# Reading an antibody interface on a DUF982 protein

The starting design is an antibody Fv whose heavy chain rests on the helices of a DUF982 domain-containing protein, while its light chain reaches toward a neighbouring loop.

Target: MYDMKWQAPIVIVLPFPDGPQRIGSVREAADCLMDRWPEPDCSFERDEALRICLEVFEGGASPQQAREAFLAAARAAGYVTTVQPM

Starting design: VH: EVQLVQSGAEVKKPGSSVKVSCKASGYDFYFDRIHWVRQAPGQGLEWIGYIRIDRGTTKYAQKFQGRVTLTSDKSTSTAYMELSSLRSEDTAVYYCARNFILRRAMDVWGQGTTVTVSS VL: DIQMTQSPSSLSASVGDRVTITCRASEHVYYFLSWYQQKPGKVPKLLIYNIDKLQEGVPSRFSGSGSGTDFTLTISSLQPEDVATYYCQHYYNKVATFGQGTRLEIK

A model of the two together, with the target as the first chain:
Amino acid sequence: MYDMKWQAPIVIVLPFPDGPQRIGSVREAADCLMDRWPEPDCSFERDEALRICLEVFEGGASPQQAREAFLAAARAAGYVTTVQPM
Amino acid sequence: EVQLVQSGAEVKKPGSSVKVSCKASGYDFYFDRIHWVRQAPGQGLEWIGYIRIDRGTTKYAQKFQGRVTLTSDKSTSTAYMELSSLRSEDTAVYYCARNFILRRAMDVWGQGTTVTVSS
Amino acid sequence: DIQMTQSPSSLSASVGDRVTITCRASEHVYYFLSWYQQKPGKVPKLLIYNIDKLQEGVPSRFSGSGSGTDFTLTISSLQPEDVATYYCQHYYNKVATFGQGTRLEIK
Repeated sequence: MYDMKWQAPIVIVLPFPDGPQRIGSVREAADCLMDRWPEPDCSFERDEALRICLEVFEGGASPQQAREAFLAAARAAGYVTTVQPM
Repeated sequence: EVQLVQSGAEVKKPGSSVKVSCKASGYDFYFDRIHWVRQAPGQGLEWIGYIRIDRGTTKYAQKFQGRVTLTSDKSTSTAYMELSSLRSEDTAVYYCARNFILRRAMDVWGQGTTVTVSS
Repeated sequence: DIQMTQSPSSLSASVGDRVTITCRASEHVYYFLSWYQQKPGKVPKLLIYNIDKLQEGVPSRFSGSGSGTDFTLTISSLQPEDVATYYCQHYYNKVATFGQGTRLEIK
């Protein structure tokens, strides 16, 4: 399976029990958005990030676009504790 | 093309268990979930739960919590539903269906498995 | 815990009629609503996803609309092959919830 790794991983903090998550690839981001993203924090930004992740696997988007979309979803949900550069 | 093929009909006694299989072909399991839905004779559709075949993660409807177990075999692309402590009201057709994650909708359905619970 | 209520429970209409089936959610939904057709003795078939998006292979006489808590499936010109039970379905927080169904018959 293709991971589509990022040069600079993203660290987010999910509510207990998941806590800190180190997300280093498009695949890991998709898994997080699908399985570990808290309900009710599934939002437009979360769904948009998932859509872009799918587009990366289909060749319609870049891994960097997915990284930025994942950050936006995490930021919108309040899971980013520090500013993260690209 | 995605296809879901289910195991054959079952006749069971009250108090026993049943295990239904659902084999997927042409399936991209990265983003798909297999849902289980039943339909009692003359009744509507009732959601049971889902499983991600590639990860084994599950969710169950509250009504079935404690009686249903969803499992998977990634190597054969097969999902399984086991329902225990069977009662006559569990008599139904049991469907598996693919829920495409971006549509949140069940776009491919298995042919259904009739489970009859009788004394 | 969202409940989906369809109206009417059954209806009869003539070939060529415009048919409308409604689905009401107990809470606000976003765009996570779909419609299914089940012909007698057949498996359910997806018609509409994301409120108003037509599934591949579904005739254009089917359409969906709605927002908030009220959603509608419309058949612009009823055909004989449209005899079926129709279900709405909401998907949210990894839970799918079906409406009770609307049985459609030809007069």

Every structure and outcome here is a computed prediction rather than a measurement. Numbering runs sequentially along each chain, and residues without a chain label belong to the target.

Heavy-chain F31 lies against nonpolar A30, M34, L54 and F57. Heavy-chain R33, R52 and R55 form salt bridges with the acidic patch of D31 and D35. Heavy-chain R104 pairs with D47 but sits near positive R46, and light-chain N93 touches E39.

## The CDR3 loops and light-chain CDR1

Round 1. Is predicted binding preserved, improved or reduced following heavy-chain I101→T?

Result: Reduced. The isoleucine packs against M34, whereas the threonine variant cannot be placed reliably. A smaller, polar side chain probably suits this greasy spot less well.

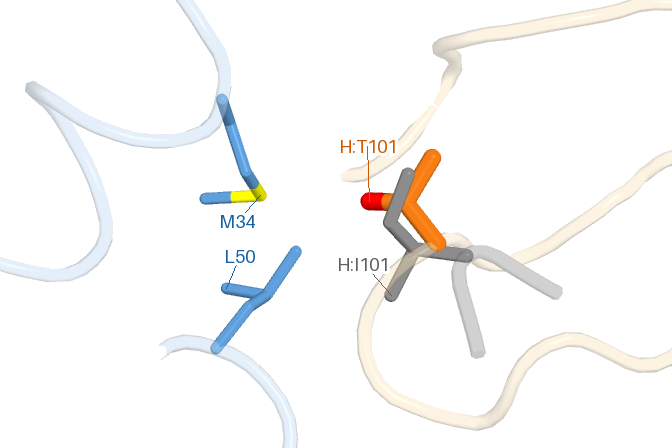
Heavy-chain I101→T near M34 and L50, with the old side chain gray, the new one orange and target residues blue. In every panel, a dashed line is a polar contact in that particular model; a bond that most other predictions lack is treated as absent in the text.

Round 2. Does the variant with heavy-chain L102→T and light-chain F32→Y bind more tightly or more loosely than the current lead in the model?

Result: More tightly, so both changes carry forward. The threonine gives up leucine's packing on L50, R51 and L54. The tyrosine, where phenylalanine had no lasting contact, packs on C42 and hydrogen-bonds to D47 and the D41 backbone. Its hydroxyl plausibly helps, though neither change is tested alone.

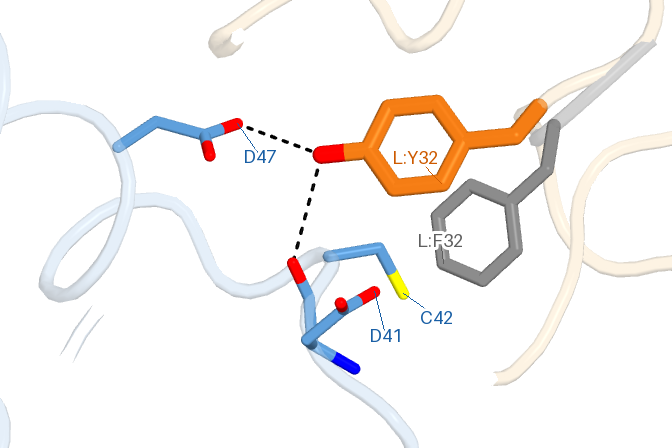
Light-chain F32→Y with D41, C42 and D47, the old binder overlaid on the new pose.

Round 3. Is it true that light-chain Y92→I and N93→R would leave predicted binding unaffected?

Result: No, it would drop. Light-chain position 92 only grazes E39 either way. The arginine keeps asparagine's packing on E39 and adds a hydrogen bond through its backbone, but forms no salt bridge. These contacts do not explain the loss.

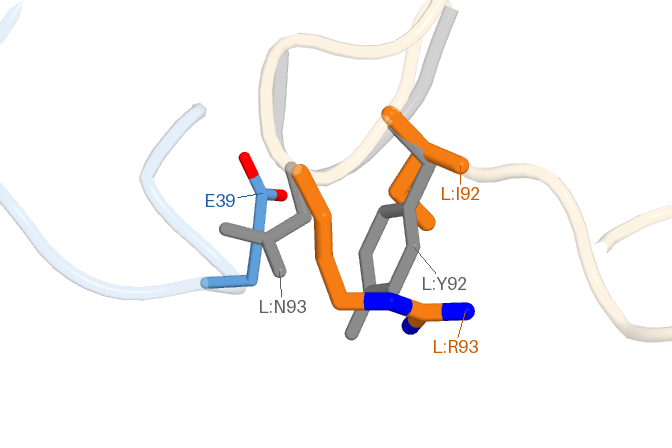
Light-chain N93→R and Y92→I beside E39.

## The CDR1 and CDR2 loops and their neighbours

Round 4. Is predicted binding preserved, improved or reduced following heavy-chain F31→Y?

Result: Greatly reduced, with no dependable pose. In the current lead, the phenylalanine nestles among A30, L50, C53, L54 and F57. An added hydroxyl probably finds little room and no good partner in that hydrophobic pocket.

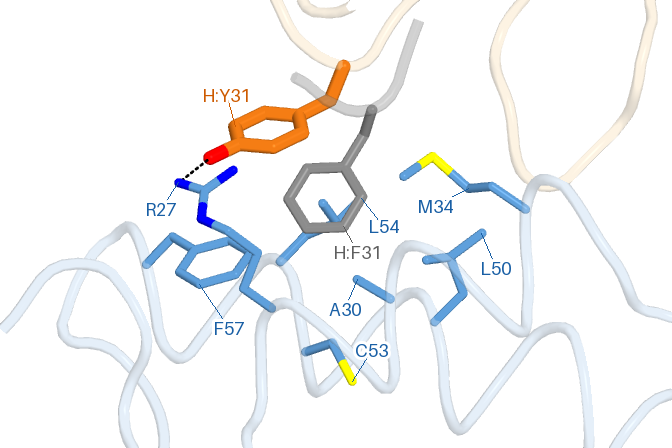
Heavy-chain F31→Y among R27, A30, M34, L50, C53, L54 and F57.

Round 5. With heavy-chain D54→E and light-chain Y31→K, is binding expected to be tighter or looser?

Result: Tighter, and this becomes the current lead. Neither acid at heavy-chain position 54 holds a contact. The lysine gives up tyrosine's packing and hydrogen bond at C42 and merely brushes D47. Elsewhere, light-chain Y92 gains packing on C42, N93 bonds to the D41 backbone, and K94 forms a salt bridge with D41. The benefit may therefore be indirect, through a better-seated light chain.

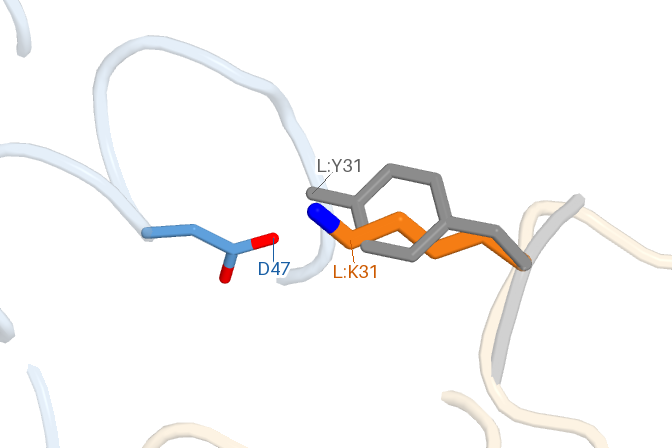
Light-chain Y31→K near D47, the old binder overlaid on the new pose.

Round 6. Would heavy-chain Y30→H and I101→V leave modelled binding unaffected?

Result: No, it would fall. The tyrosine packs on R27 and F57 and hydrogen-bonds to D31 and the R27 backbone. Histidine still engages R27 and D31 but misses F57. Valine retains isoleucine's contact with L50 and also touches M34. The smaller ring's reach may be the problem, but the pairing leaves that open.

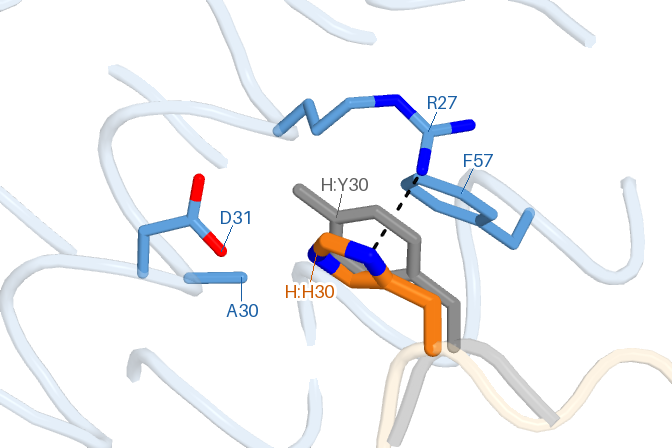
Heavy-chain Y30→H with R27, A30, D31 and F57.

Round 7. Do heavy-chain R55→Y and T57→Y preserve, improve or reduce predicted binding?

Result: They reduce it sharply, and the model finds no convincing pose. The arginine pairs with D31, while the threonine packs against and hydrogen-bonds to D35. Bulky, neutral rings probably fit this acidic patch poorly.

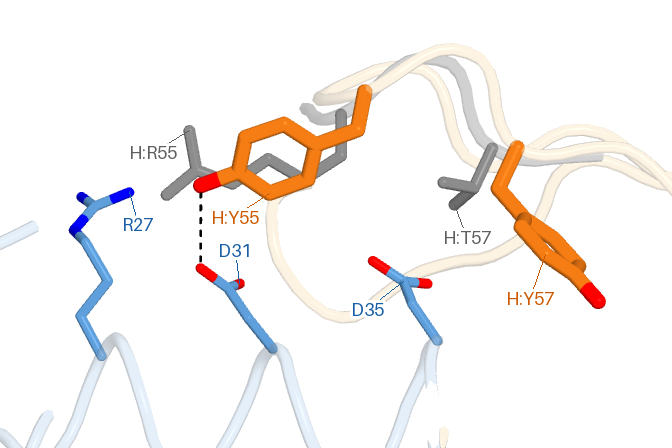
Heavy-chain R55→Y and T57→Y near R27, D31 and D35.

Round 8. Is the variant with heavy-chain Y30→I and I101→P predicted to bind more tightly or more loosely?

Result: More loosely. The new isoleucine touches M1 in place of R27, D31 and F57, and its side chain cannot hydrogen-bond. Proline packs on M34 instead of L50, and heavy-chain F31 slips off L50 and C53. Either change could be disturbing the fit at the pocket.

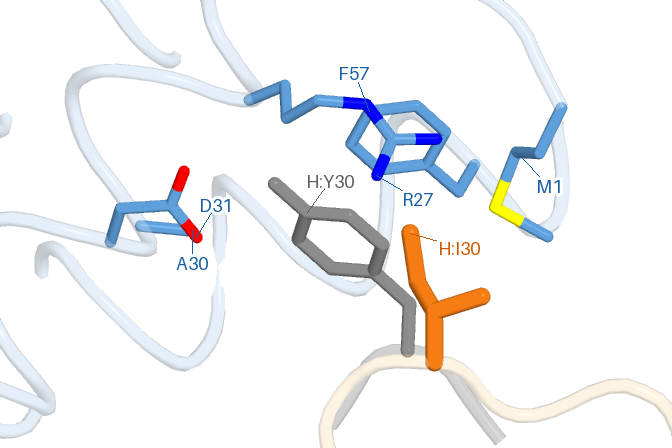
Heavy-chain Y30→I with M1, R27, A30, D31 and F57.

Round 9. Is it true that heavy-chain Y30→D and T57→I would leave computed binding unaffected?

Result: No, it would drop steeply, leaving no trustworthy pose. Aspartate puts negative charge where tyrosine bonded to D31, and isoleucine lacks the hydroxyl threonine offered D35. Both seem ill-suited to the acids, though their effects cannot be separated.

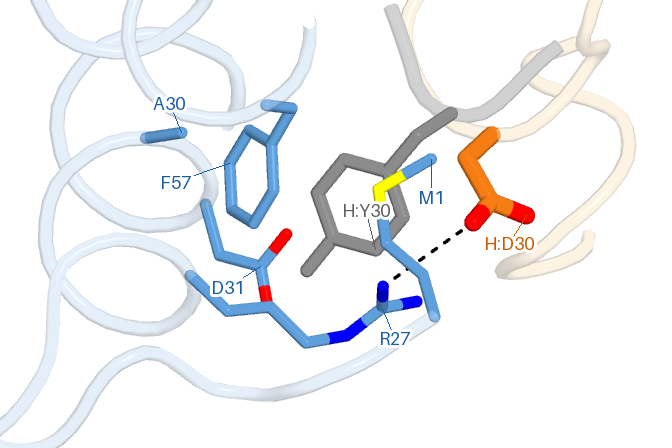
Heavy-chain Y30→D with M1, R27, A30, D31 and F57.

Round 10. Is predicted binding preserved, improved or reduced following heavy-chain R52→L and light-chain Y92→M?

Result: Greatly reduced. The arginine bridges D31 and D35 and packs on M34, whereas leucine hardly reaches D35. Methionine keeps tyrosine's contact with C42 but loses P40. Heavy-chain Y30 and F31 also lose some of their hold, and new salt bridges elsewhere do not compensate. The missing arginine is a likely cause, though it is not isolated.

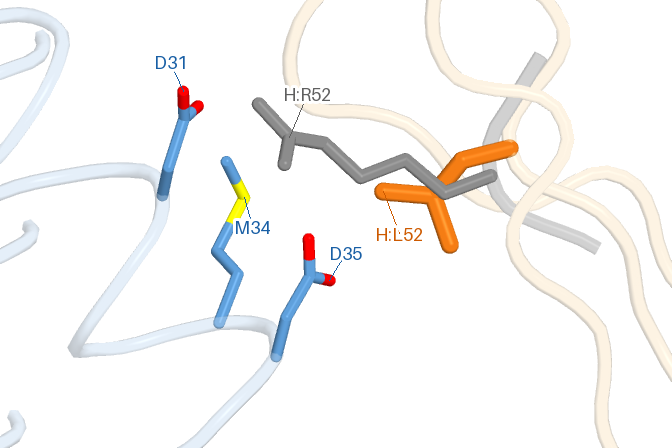
Heavy-chain R52→L beside D31, M34 and D35.

## Around R46 and the neighbouring acids

Round 11. Does heavy-chain R104→Q make modelled binding tighter or looser?

Result: Tighter, so the change joins the current lead. The arginine has a salt bridge to D47 and a hydrogen bond to the D41 backbone, but lies close to R46. Neutral glutamine only skims R46, and light-chain Y30 gains a hydrogen bond to D47. Relieving the repulsion appears to be worth more than the lost bonds.

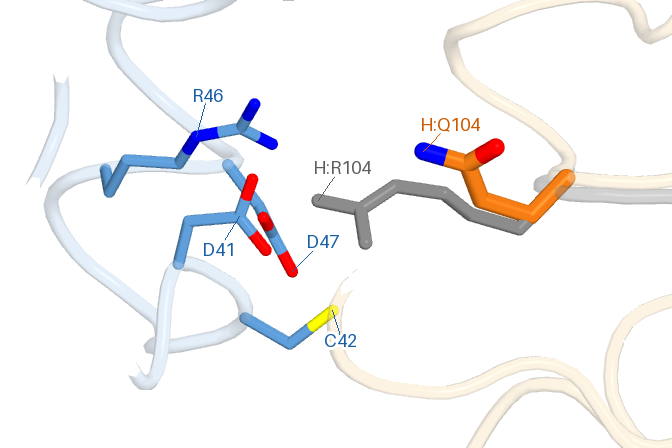
Heavy-chain R104→Q with D41, C42, R46 and D47.

Round 12. Would heavy-chain D32→Y leave predicted binding unaffected?

Result: No, it would weaken. Neither side chain makes a lasting target contact. Yet heavy-chain F31 loses L50 and light-chain Y30 loses S43 and F44, even as light-chain K31 pairs with D47. The aspartate may help shape the binder's loops.

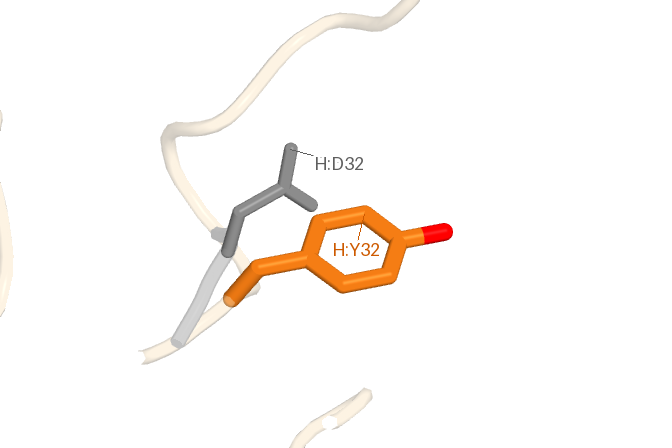
Heavy-chain D32→Y, with no target residue close enough to draw.

Round 13. Is predicted binding preserved, improved or reduced following heavy-chain R55→S and Q104→R?

Result: Reduced. Serine trades the D31 salt bridge for a hydrogen bond to D35. The restored arginine pairs with D47 but again approaches R46. Near R27, heavy-chain E54 gains a salt bridge while heavy-chain K74 brings a like charge. The loss agrees with round 11, though serine may contribute.

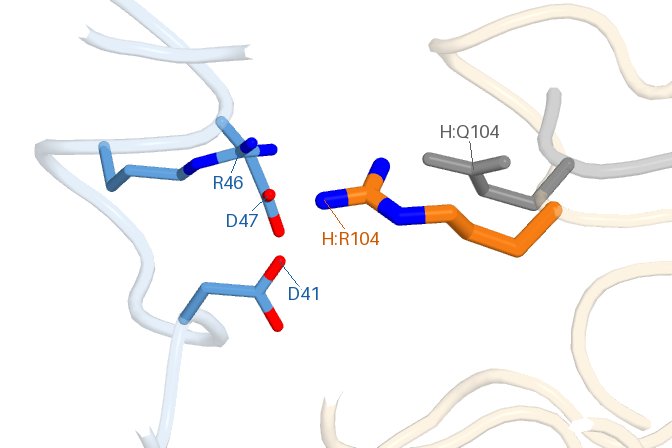
Heavy-chain Q104→R with D41, R46 and D47.

Round 14. With heavy-chain D32→Y and Q104→R together, is binding expected to be tighter or looser?

Result: Much looser, and the pose shifts. The tyrosine still holds no contact, the arginine pairs with E39 while remaining near R46, and heavy-chain T57 lets go of D35. The loss exceeds that from the tyrosine alone, again suggesting that arginine is costly here.

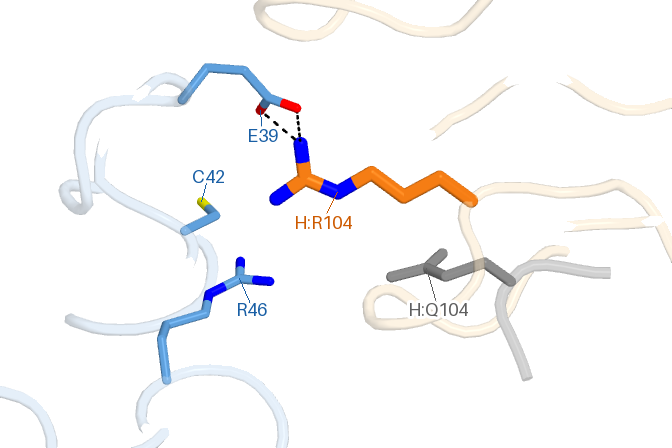
Heavy-chain Q104→R with E39, C42 and R46.

Round 15. Is it true that heavy-chain F31→E and light-chain N93→Y would leave predicted binding unaffected?

Result: No, it would fall sharply, and no reliable pose emerges. Glutamate brings a charge to the position that fills the hydrophobic pocket. Tyrosine replaces an asparagine that packs on E39 and P40 and hydrogen-bonds to E39 and the D41 backbone. Round 4 makes the pocket a suspect, but either change could hurt.

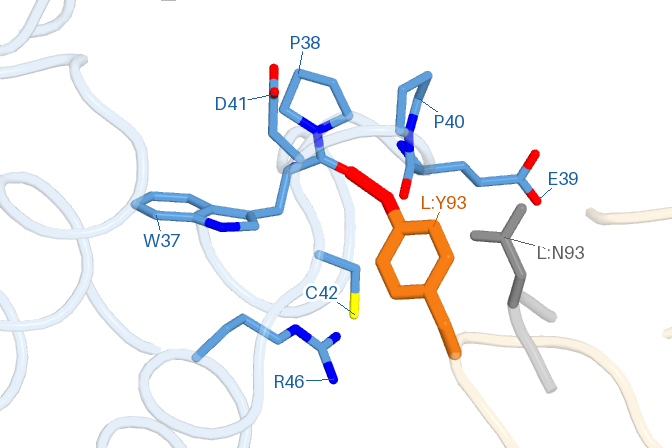
Light-chain N93→Y with W37, P38, E39, P40, D41, C42 and R46.

## What this target wants

The best design is the lead from round 11, carrying heavy-chain D54→E, L102→T and R104→Q with light-chain Y31→K and F32→Y. It is predicted to bind far better than the start, with moderate confidence in the modelled interface.

Final design: VH: EVQLVQSGAEVKKPGSSVKVSCKASGYDFYFDRIHWVRQAPGQGLEWIGYIRIERGTTKYAQKFQGRVTLTSDKSTSTAYMELSSLRSEDTAVYYCARNFITRQAMDVWGQGTTVTVSS VL: DIQMTQSPSSLSASVGDRVTITCRASEHVYKYLSWYQQKPGKVPKLLIYNIDKLQEGVPSRFSGSGSGTDFTLTISSLQPEDVATYYCQHYYNKVATFGQGTRLEIK

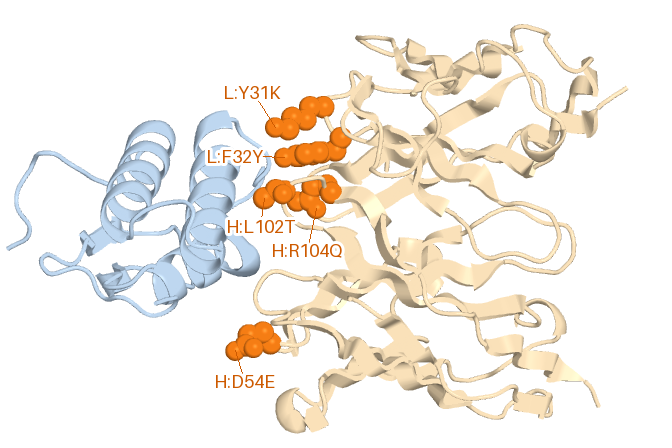
The final complex, with the target pale blue, the binder pale orange and side chains that differ from the start as orange spheres.

On the helices, the predictions favor heavy-chain F31 in the hydrophobic pocket, Y30 spanning its rim, and nonpolar I101 against M34 and L50. At D31 and D35, they favor positive heavy-chain R52 and R55 alongside the small hydroxyl of T57.

From E39 to D47, they favor light-chain tyrosines at 30, 32 and 92 for packing or hydrogen bonding, with light-chain N93 and K94 meeting the loop's acids. Several of these preferences rest on paired changes or on contacts alone.

The predictions disfavor polar groups in the pocket, tyrosine in place of heavy-chain D32, and arginine at heavy-chain position 104. There, beside R46, neutral glutamine is preferred even at the cost of a salt bridge.